The binder covers a stretch near the start of its target, a plant protein with a leucine-rich repeat N-terminal domain. This surface combines a short helix, a strand and the loops around them. The binder, a 64-residue miniprotein, meets it mainly with its first helix and third strand.

Target sequence: MRNNSLEGSIPENIKQLGFLQVLDLSHNQLGGAVPAHLFNHLSLQQLTLSFNQFTSVQSPVSLSPGTHSELIALDLSNNDLRGMLPPFMAAMPKLSALTLENNKFTGMIPTQYAFKVAVPGPGVSAFERLLLGGNYLFGPIPGPLLRLKPGSANVGLGDNCLYRCPRVFFFCQGGDQKSFHECRSFGPMIP

Starting binder: MPEQLKKVIEVLKDLGYPEELVEKTVKFMLDEGPEEKTVEEKGLKVTYRRKGDEVPVIRLSALN

Co-folded model of the target and the binder:
């Protein structure tokens, strides 16, 4: 049994570490919100907070011109994250690996995520990994993913509440969609 | 760099890193030694790399 369980929230003063490249606090008891300053940190390239108790992601105020972000890889899997998938992550210029598996995200998959996989904008890296399985995402598969060639990116949409995810699409092969009963339990919440 | 050292101490303490690990980290950052070292206590790790004229690198891990 491990004796080192970090608790509480991520301290704000992490933003002051100008040489921090990797923050891996996975498998702890951290909670609350994932703070916005991590997403525009001056030097942070890899953020792994999987297997904690985080309940929300704070969006940065804006990713305006001149906003800095060095993040390449972001893993927030296996938390208690709720609400809609954060659209700002599609605009992060260097982010190429996003893992949000096994949370309680709901709503539709933002079209911006699909464009970042298939047709990224100027100065924005493509998603090479987009793992969204094990959530309560509903609605259709966004159109830009429907013509994605197997092997061009690692995309996973299994174990959600999508209208249809036929196994002919490689990104649907990671597990069946949840049952109606499971998805109804998460039903429409107060906006 | 005394200012950066102070910030590292404060962050490690606020994260809940044990005082012994904080002290080991600080000692390595101040002392001349290998270009990279990882110090560890109870599954909490700090890796500090300083190599020639390259910008120093800090990695913080807390694997259970």
């Amino acid at each position: 049994m491990r004796n080192n369980s970090l608790e509480g929230s991520i301290p704000e003063n992490i933003k002051q570490l100008g040489f921090l490249q990797v923050l891996d606090l996975s498998h702890n008891q951290l909670g609350g919100a994932v703070p916005a300053h991590l997403f525009n940190h001056l030097s942070l390239q890899q953020l792994t907070l999987s297997f904690n108790q985080f309940t929300s992601v704070q969006s940065p105020v804006s990713l305006s011109p001149g906003t800095h972000s060095e993040l390449i890889a972001l893993d927030l899997s296996n938390n208690d994250l709720r609400g809609m998938l954060p659209p700002f992550m599609a605009a992060m210029p260097k982010l190429s690996a996003l893992t949000l598996e096994n949370n309680k995200f709901t709503g539709m998959i933002p079209t911006q995520y699909a464009f970042k996989v298939a047709v990224p904008g100027p100065g924005v890296s493509a998603f090479e990994r987009l793992l969204l399985g094990g959530n309560y995402l509903f609605g259709p598969i966004p159109g830009p993913l429907l013509r994605l060639k197997p092997g061009s990116a690692n995309v996973g949409l299994g174990d959600n509440c999508l209208y249809r995810c036929p196994r002919v699409f490689f990104f649907c092969q990671g597990g069946d969609q949840k049952s109606f009963h499971e998805c109804r339990s998460f039903g429409p919440m107060i906006p | 760099m005394p200012e950066q050292l102070k910030k590292v101490i404060e962050v490690l303490k606020d994260l809940g890193y044990p005082e012994e690990l904080v002290e080991k980290t600080v000692k390595f950052m101040l002392d001349e030694g290998p270009e990279e070292k990882t110090v560890e206590e109870k599954g909490l790790k700090v890796t500090y790399r300083r190599k020639g004229d390259e910008v120093p690198v800090i990695r913080l891990s807390a694997l259970n």

All structures and effects on binding described here are computed, not measured. Each mutant is compared with the parent sequence, meaning the best design so far. Mutations are always in the binder.

## Position 55

Q: Binder Val55, in a loop, rests against target Phe19. What does Val55→Tyr do?

A: It is predicted to diminish binding, and is not kept. Tyr55 makes no steady contact with the target, and the binder's neighbouring Pro56 also loses Phe19. The larger ring probably fits poorly here and unsettles the loop.

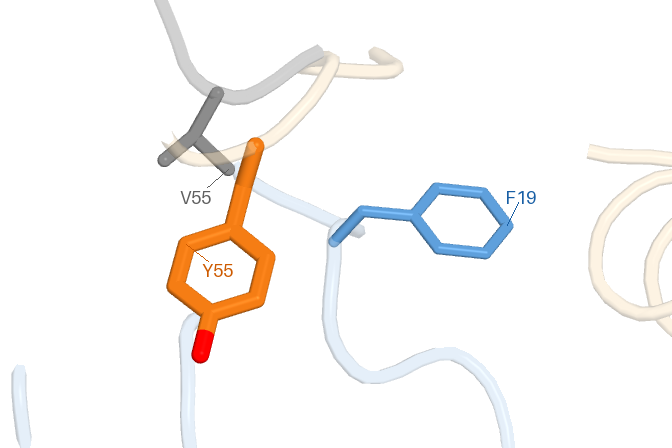
Val55→Tyr beside target Phe19, with the old side chain in gray, the new one in orange and the target in blue. Only one of the repeated predictions is pictured each time, with dashes for its possible hydrogen bonds; some don't hold up in repeat predictions, and the text doesn't count them.

## Position 4

Q: Gln4, in the binder's first helix, also touches target Phe19. How does Gln4→Glu fare?

A: Predicted binding is essentially unchanged, so the parent sequence stays. Glu4 still lies against Phe19, suggesting that this contact depends on the carbon stem shared by both side chains.

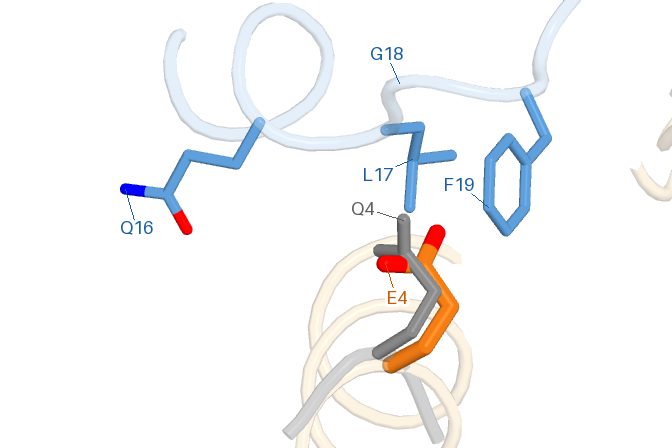
Gln4→Glu with target Gln16, Leu17, Gly18 and Phe19.

## Position 15

Q: Leu15, further along that helix, packs against target Pro11. What follows from Leu15→His?

A: This mutation is predicted to diminish binding sharply and is dropped. No reliable bound arrangement emerges. A polar, flat imidazole is probably a poor substitute for leucine against the nonpolar proline ring.

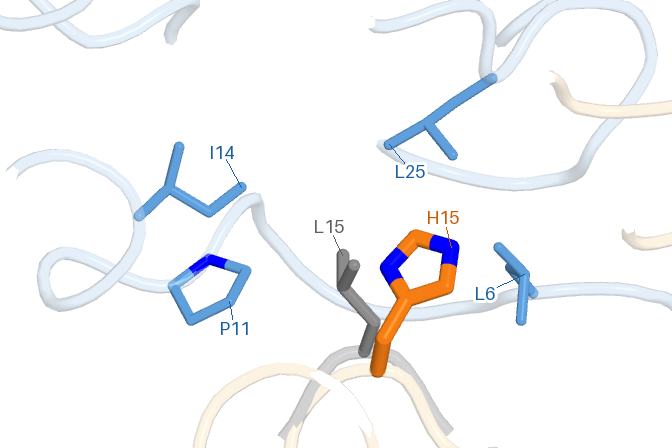
Leu15→His, overlaid on the parent's pose, with target Leu6, Pro11, Ile14 and Leu25.

## Position 44

Q: Leu44, on the binder's second strand, contacts target Leu6. What is the effect of Leu44→Glu?

A: The mutant is set aside, as the change is predicted to diminish binding greatly. Its placement on the target is uncertain. One likely cost is putting a charge, which needs water or a polar partner, against a leucine.

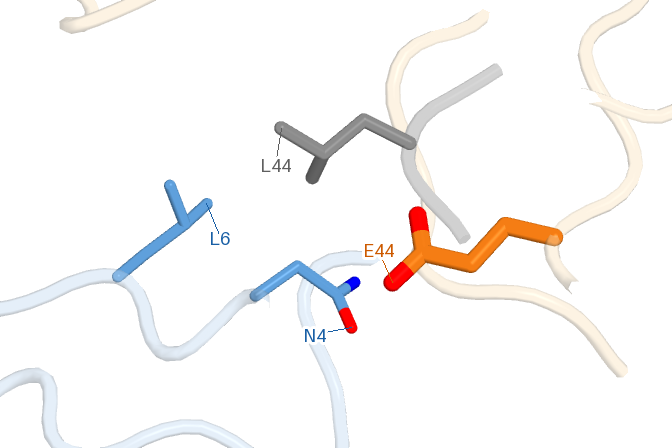
Leu44→Glu, overlaid on the parent's pose, near target Asn4 and Leu6.

## Position 59

Q: On the binder's third strand, Arg59 lies against target Val22. Does Arg59→Ile matter?

A: It is predicted to leave binding much as it was, and Arg59 remains. Ile59 touches Val22 too. Either side chain can apparently supply the nonpolar surface, and the positive charge seems dispensable.

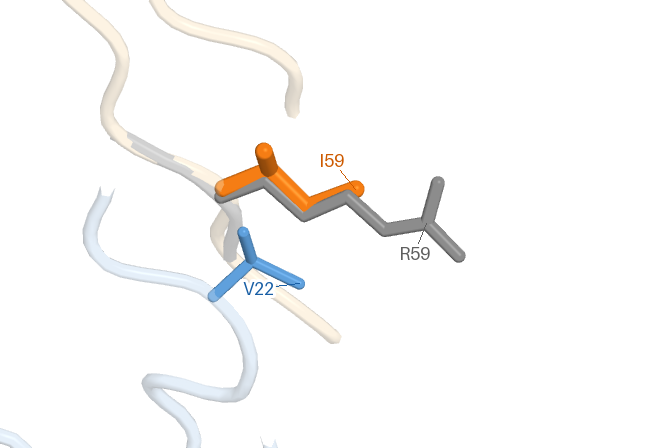
Arg59→Ile next to target Val22.

## Position 44 again

Q: What happens with Leu44→Val, at the binder residue that meets target Leu6?

A: Valine is predicted to diminish binding severely, so Leu44 stays. Again the binder cannot be placed with confidence. Since both a charged and a smaller nonpolar replacement do badly, leucine's size and shape probably matter, whether for reaching Leu6 or for supporting the binder's own fold.

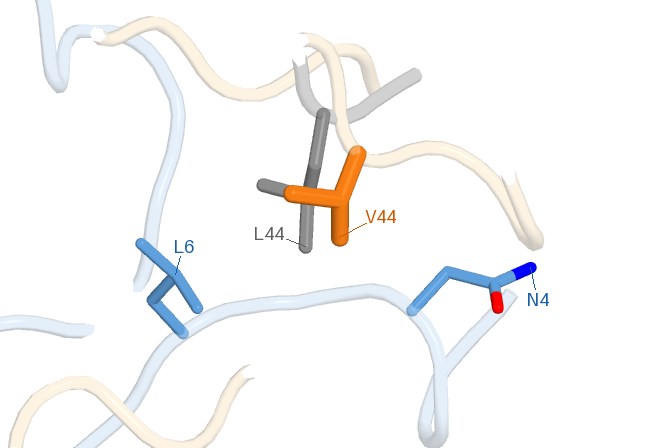
Leu44→Val with target Asn4 and Leu6.

## Position 17

Q: Binder Tyr17, in the loop after the first helix, also leans on target Leu6. How does Tyr17→Gln compare?

A: It is predicted to diminish binding and is not carried forward. The mutant has no dependable pose, so its contacts are unknown. Plausibly, a flexible amide cannot cover Leu6 as the broad aromatic ring does.

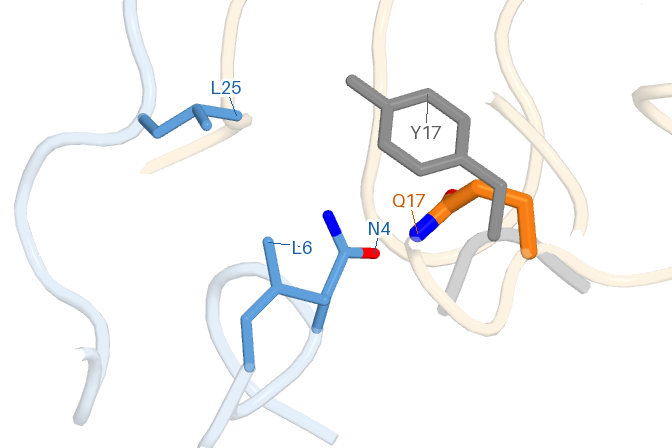
Tyr17→Gln with target Asn4, Leu6 and Leu25.

## Position 61

Q: Ser61, on the binder's third strand, only grazes target Asp24. What comes of Ser61→His?

A: The prediction shows no real change in binding, and the parent sequence stands. His61 does settle against Asp24, but this likely exposed position seems to gain little from the added contact.

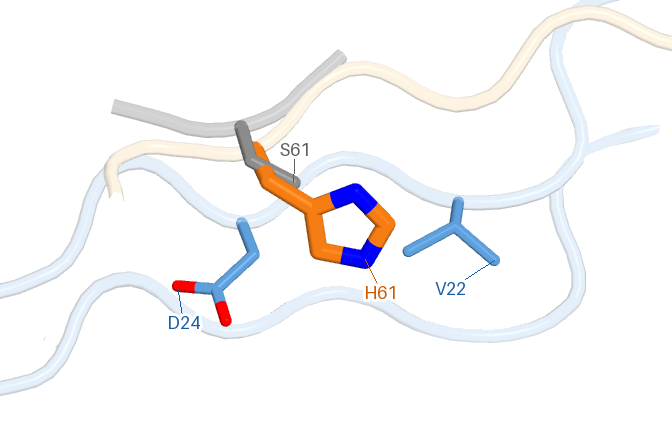
Ser61→His near target Val22 and Asp24.

## Position 60

Q: Binder Leu60 packs against target Leu20 and Leu23, while its backbone hydrogen-bonds with Val22 and Asp24. What does Leu60→Phe bring?

A: The swap is predicted to diminish binding and is discarded. Phe60 keeps the backbone bonds and Leu23, but trades Leu20 for Leu17. Binder Gln4 also gains a hydrogen bond to the backbone of target Gly18. The rigid ring may fit less snugly among these leucines.

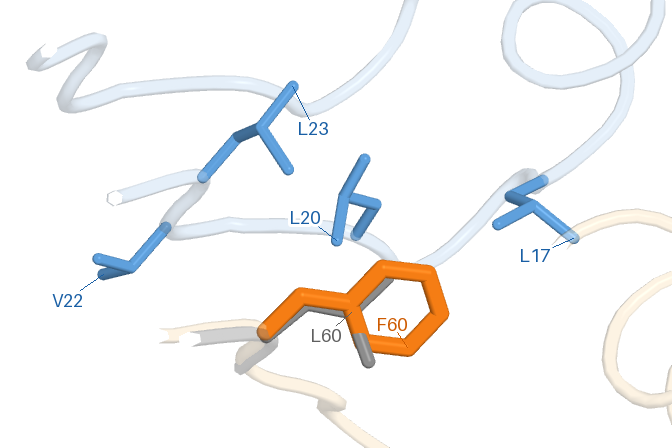
Leu60→Phe among target Leu17, Leu20, Val22 and Leu23.

## A positive charge at position 4

Q: Binder Gln4 sits against target Phe19. What about Gln4→Lys?

A: Lysine is predicted to have little effect on binding and is not adopted. Lys4 keeps the Phe19 contact, which binder Val8 now joins and Pro56 leaves. With glutamate and lysine both tolerated, charge appears unimportant here.

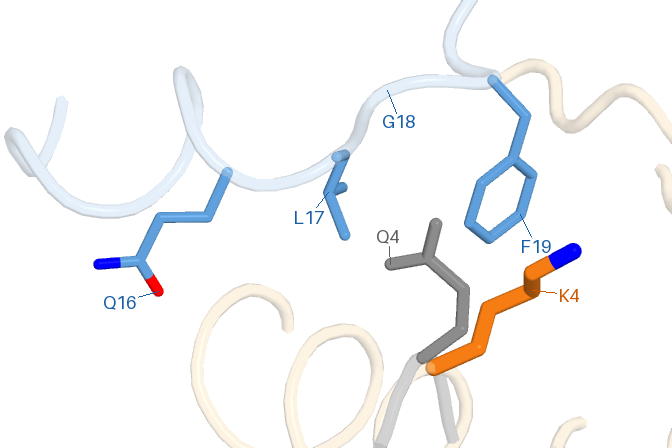
Gln4→Lys with target Gln16, Leu17, Gly18 and Phe19.

## A ring at position 4

Q: How does Gln4→Tyr change things at the same contact with target Phe19?

A: Once more, predicted binding holds level, and Gln4 is retained. Tyr4 touches target Leu17 and Phe19 and hydrogen-bonds to the Phe19 backbone, while binder Ile58 loses its packing against Phe19. The gains and the loss may cancel, or this position may simply contribute little.

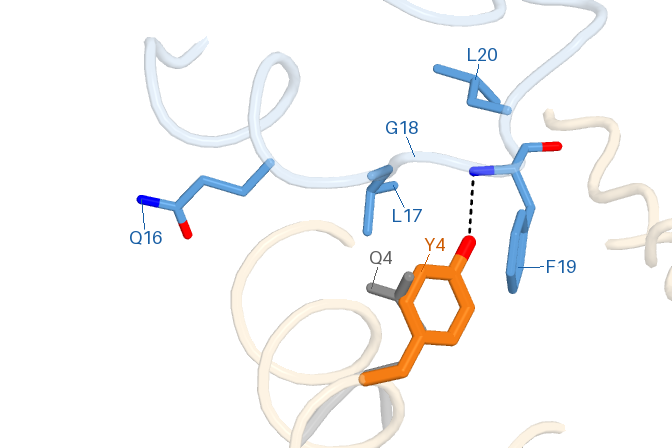
Gln4→Tyr with target residues Gln16 through Leu20.

## Position 63

Q: Leu63, in the binder's tail just past the third strand, brushes target Asp24 and Ser26. What does Leu63→Ile do?

A: It is predicted to boost binding greatly, and this mutant becomes the parent sequence. Ile63 packs against target Asp24 and His27. Elsewhere, binder Asn64 meets target Ser5, Leu15 reaches Leu25, and Gln4 hydrogen-bonds to the Gln16 backbone. Binder Leu44 and Leu60 lose contact with target Leu6 and Leu23, respectively. Isoleucine branches close to the backbone and favors an extended chain, so it may steady the strand's end and reseat the binder.

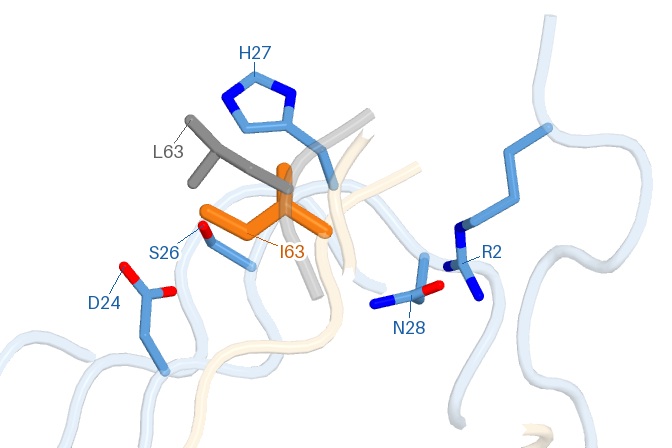
Leu63→Ile with target Arg2, Asp24, Ser26, His27 and Asn28.

## Position 58

Q: Ile58, on the binder's third strand, packs against target Phe19 and Leu20 and forms backbone hydrogen bonds with Phe19 and Gln21. How does Ile58→Phe fare?

A: Phenylalanine is predicted to diminish binding, leaving the parent sequence in place. Phe58 has the same partners, so the contacts do not explain the loss. The ring may be too bulky for the space.

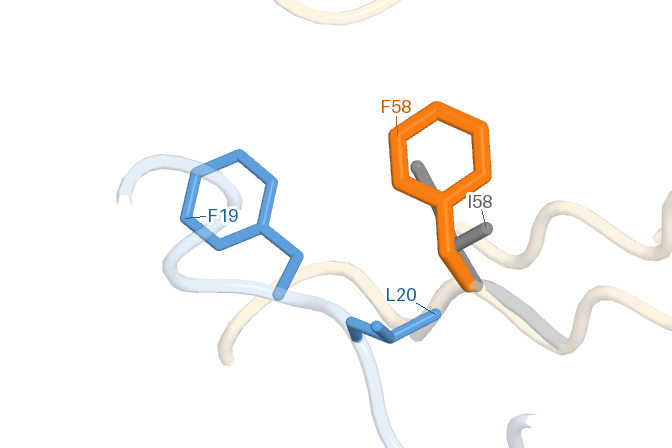
Ile58→Phe against target Phe19 and Leu20.

## Position 62

Q: In the parent sequence, Ala62 on the third strand uses its backbone to hydrogen-bond with target Asp24 and Asn28. What follows from Ala62→Asp?

A: This change is predicted to diminish binding drastically and is rejected. Asp62 loses those bonds and only skims target Asn4, Asp24, Ser26, His27 and Asn28. Binder Ile63 leaves Asp24 as Ser61 meets it. The Gln4 bond to Gln16 and the Leu15 contact with Leu25 vanish, while Leu44 and Leu60 regain their earlier partners. A larger, negative side chain near target Asp24 probably pries the paired strands apart at this end.

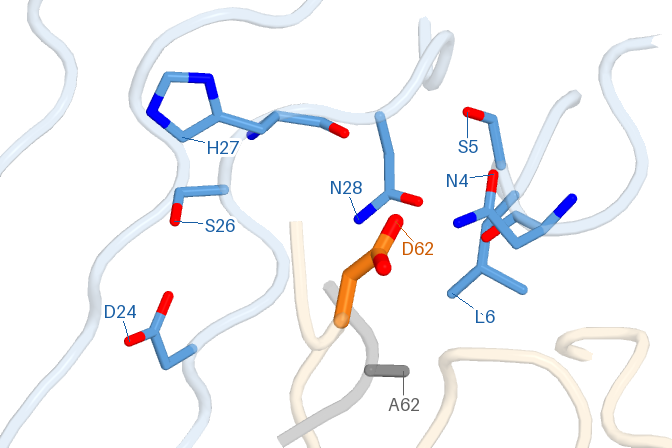
Ala62→Asp with target Asn4, Ser5, Leu6, Asp24, Ser26, His27 and Asn28.

## Position 58 again

Q: Binder Ile58 lies against target Phe19 and Leu20. What is the effect of Ile58→Leu?

A: Leucine is predicted to boost binding, and the mutation is kept. The packing partners and the backbone bonds to target Phe19 and Gln21 are unchanged, so they do not reveal why. Leucine may simply fit better, matching isoleucine's volume with a different branch point while avoiding phenylalanine's bulk.

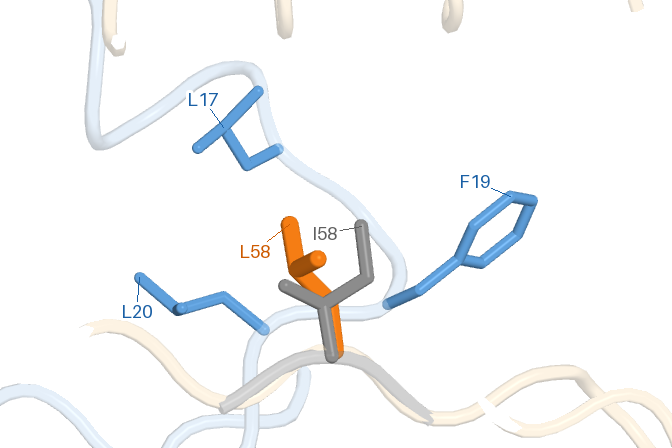
Ile58→Leu with target Leu17, Phe19 and Leu20.

## What the target wants

The best design carries Leu63→Ile and Ile58→Leu. Its modelled interface is confident, and it is predicted to bind far better than the starting binder.

Final binder: MPEQLKKVIEVLKDLGYPEELVEKTVKFMLDEGPEEKTVEEKGLKVTYRRKGDEVPVLRLSAIN

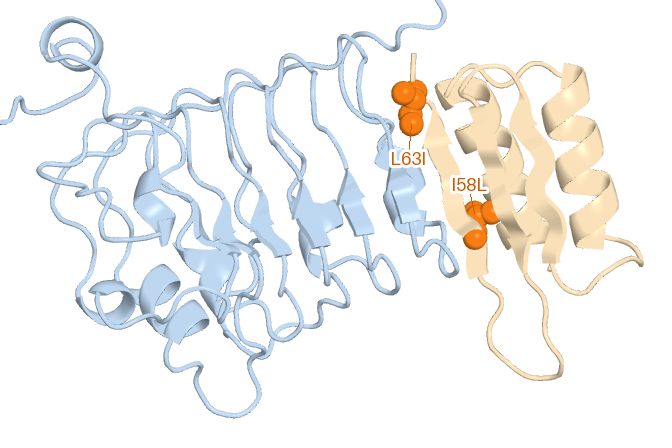
The final complex, with the target in pale blue, the binder in pale orange and the Leu58 and Ile63 side chains as orange spheres.

The predictions favor a binder strand that pairs, backbone to backbone, with the target from Phe19 to Asp24. Along it they prefer leucine at binder positions 58 and 60, facing target Leu20, and a small alanine at 62. Just beyond it, isoleucine at 63, against target Asp24 and His27, gives the largest predicted gain.

They also favor keeping binder Leu15 against target Pro11, along with Tyr17, Leu44 and Val55, although those last three make no steady target contact in the final model. Binder positions 4, 59 and 61 tolerate the substitutions tried, with no clear benefit from new contacts or altered charge.

The changes to avoid, by these predictions, are aromatic bulk at 55, 58 or 60, polar replacements at 15 or 17, a charged or shorter side chain at 44, and a negative charge at 62.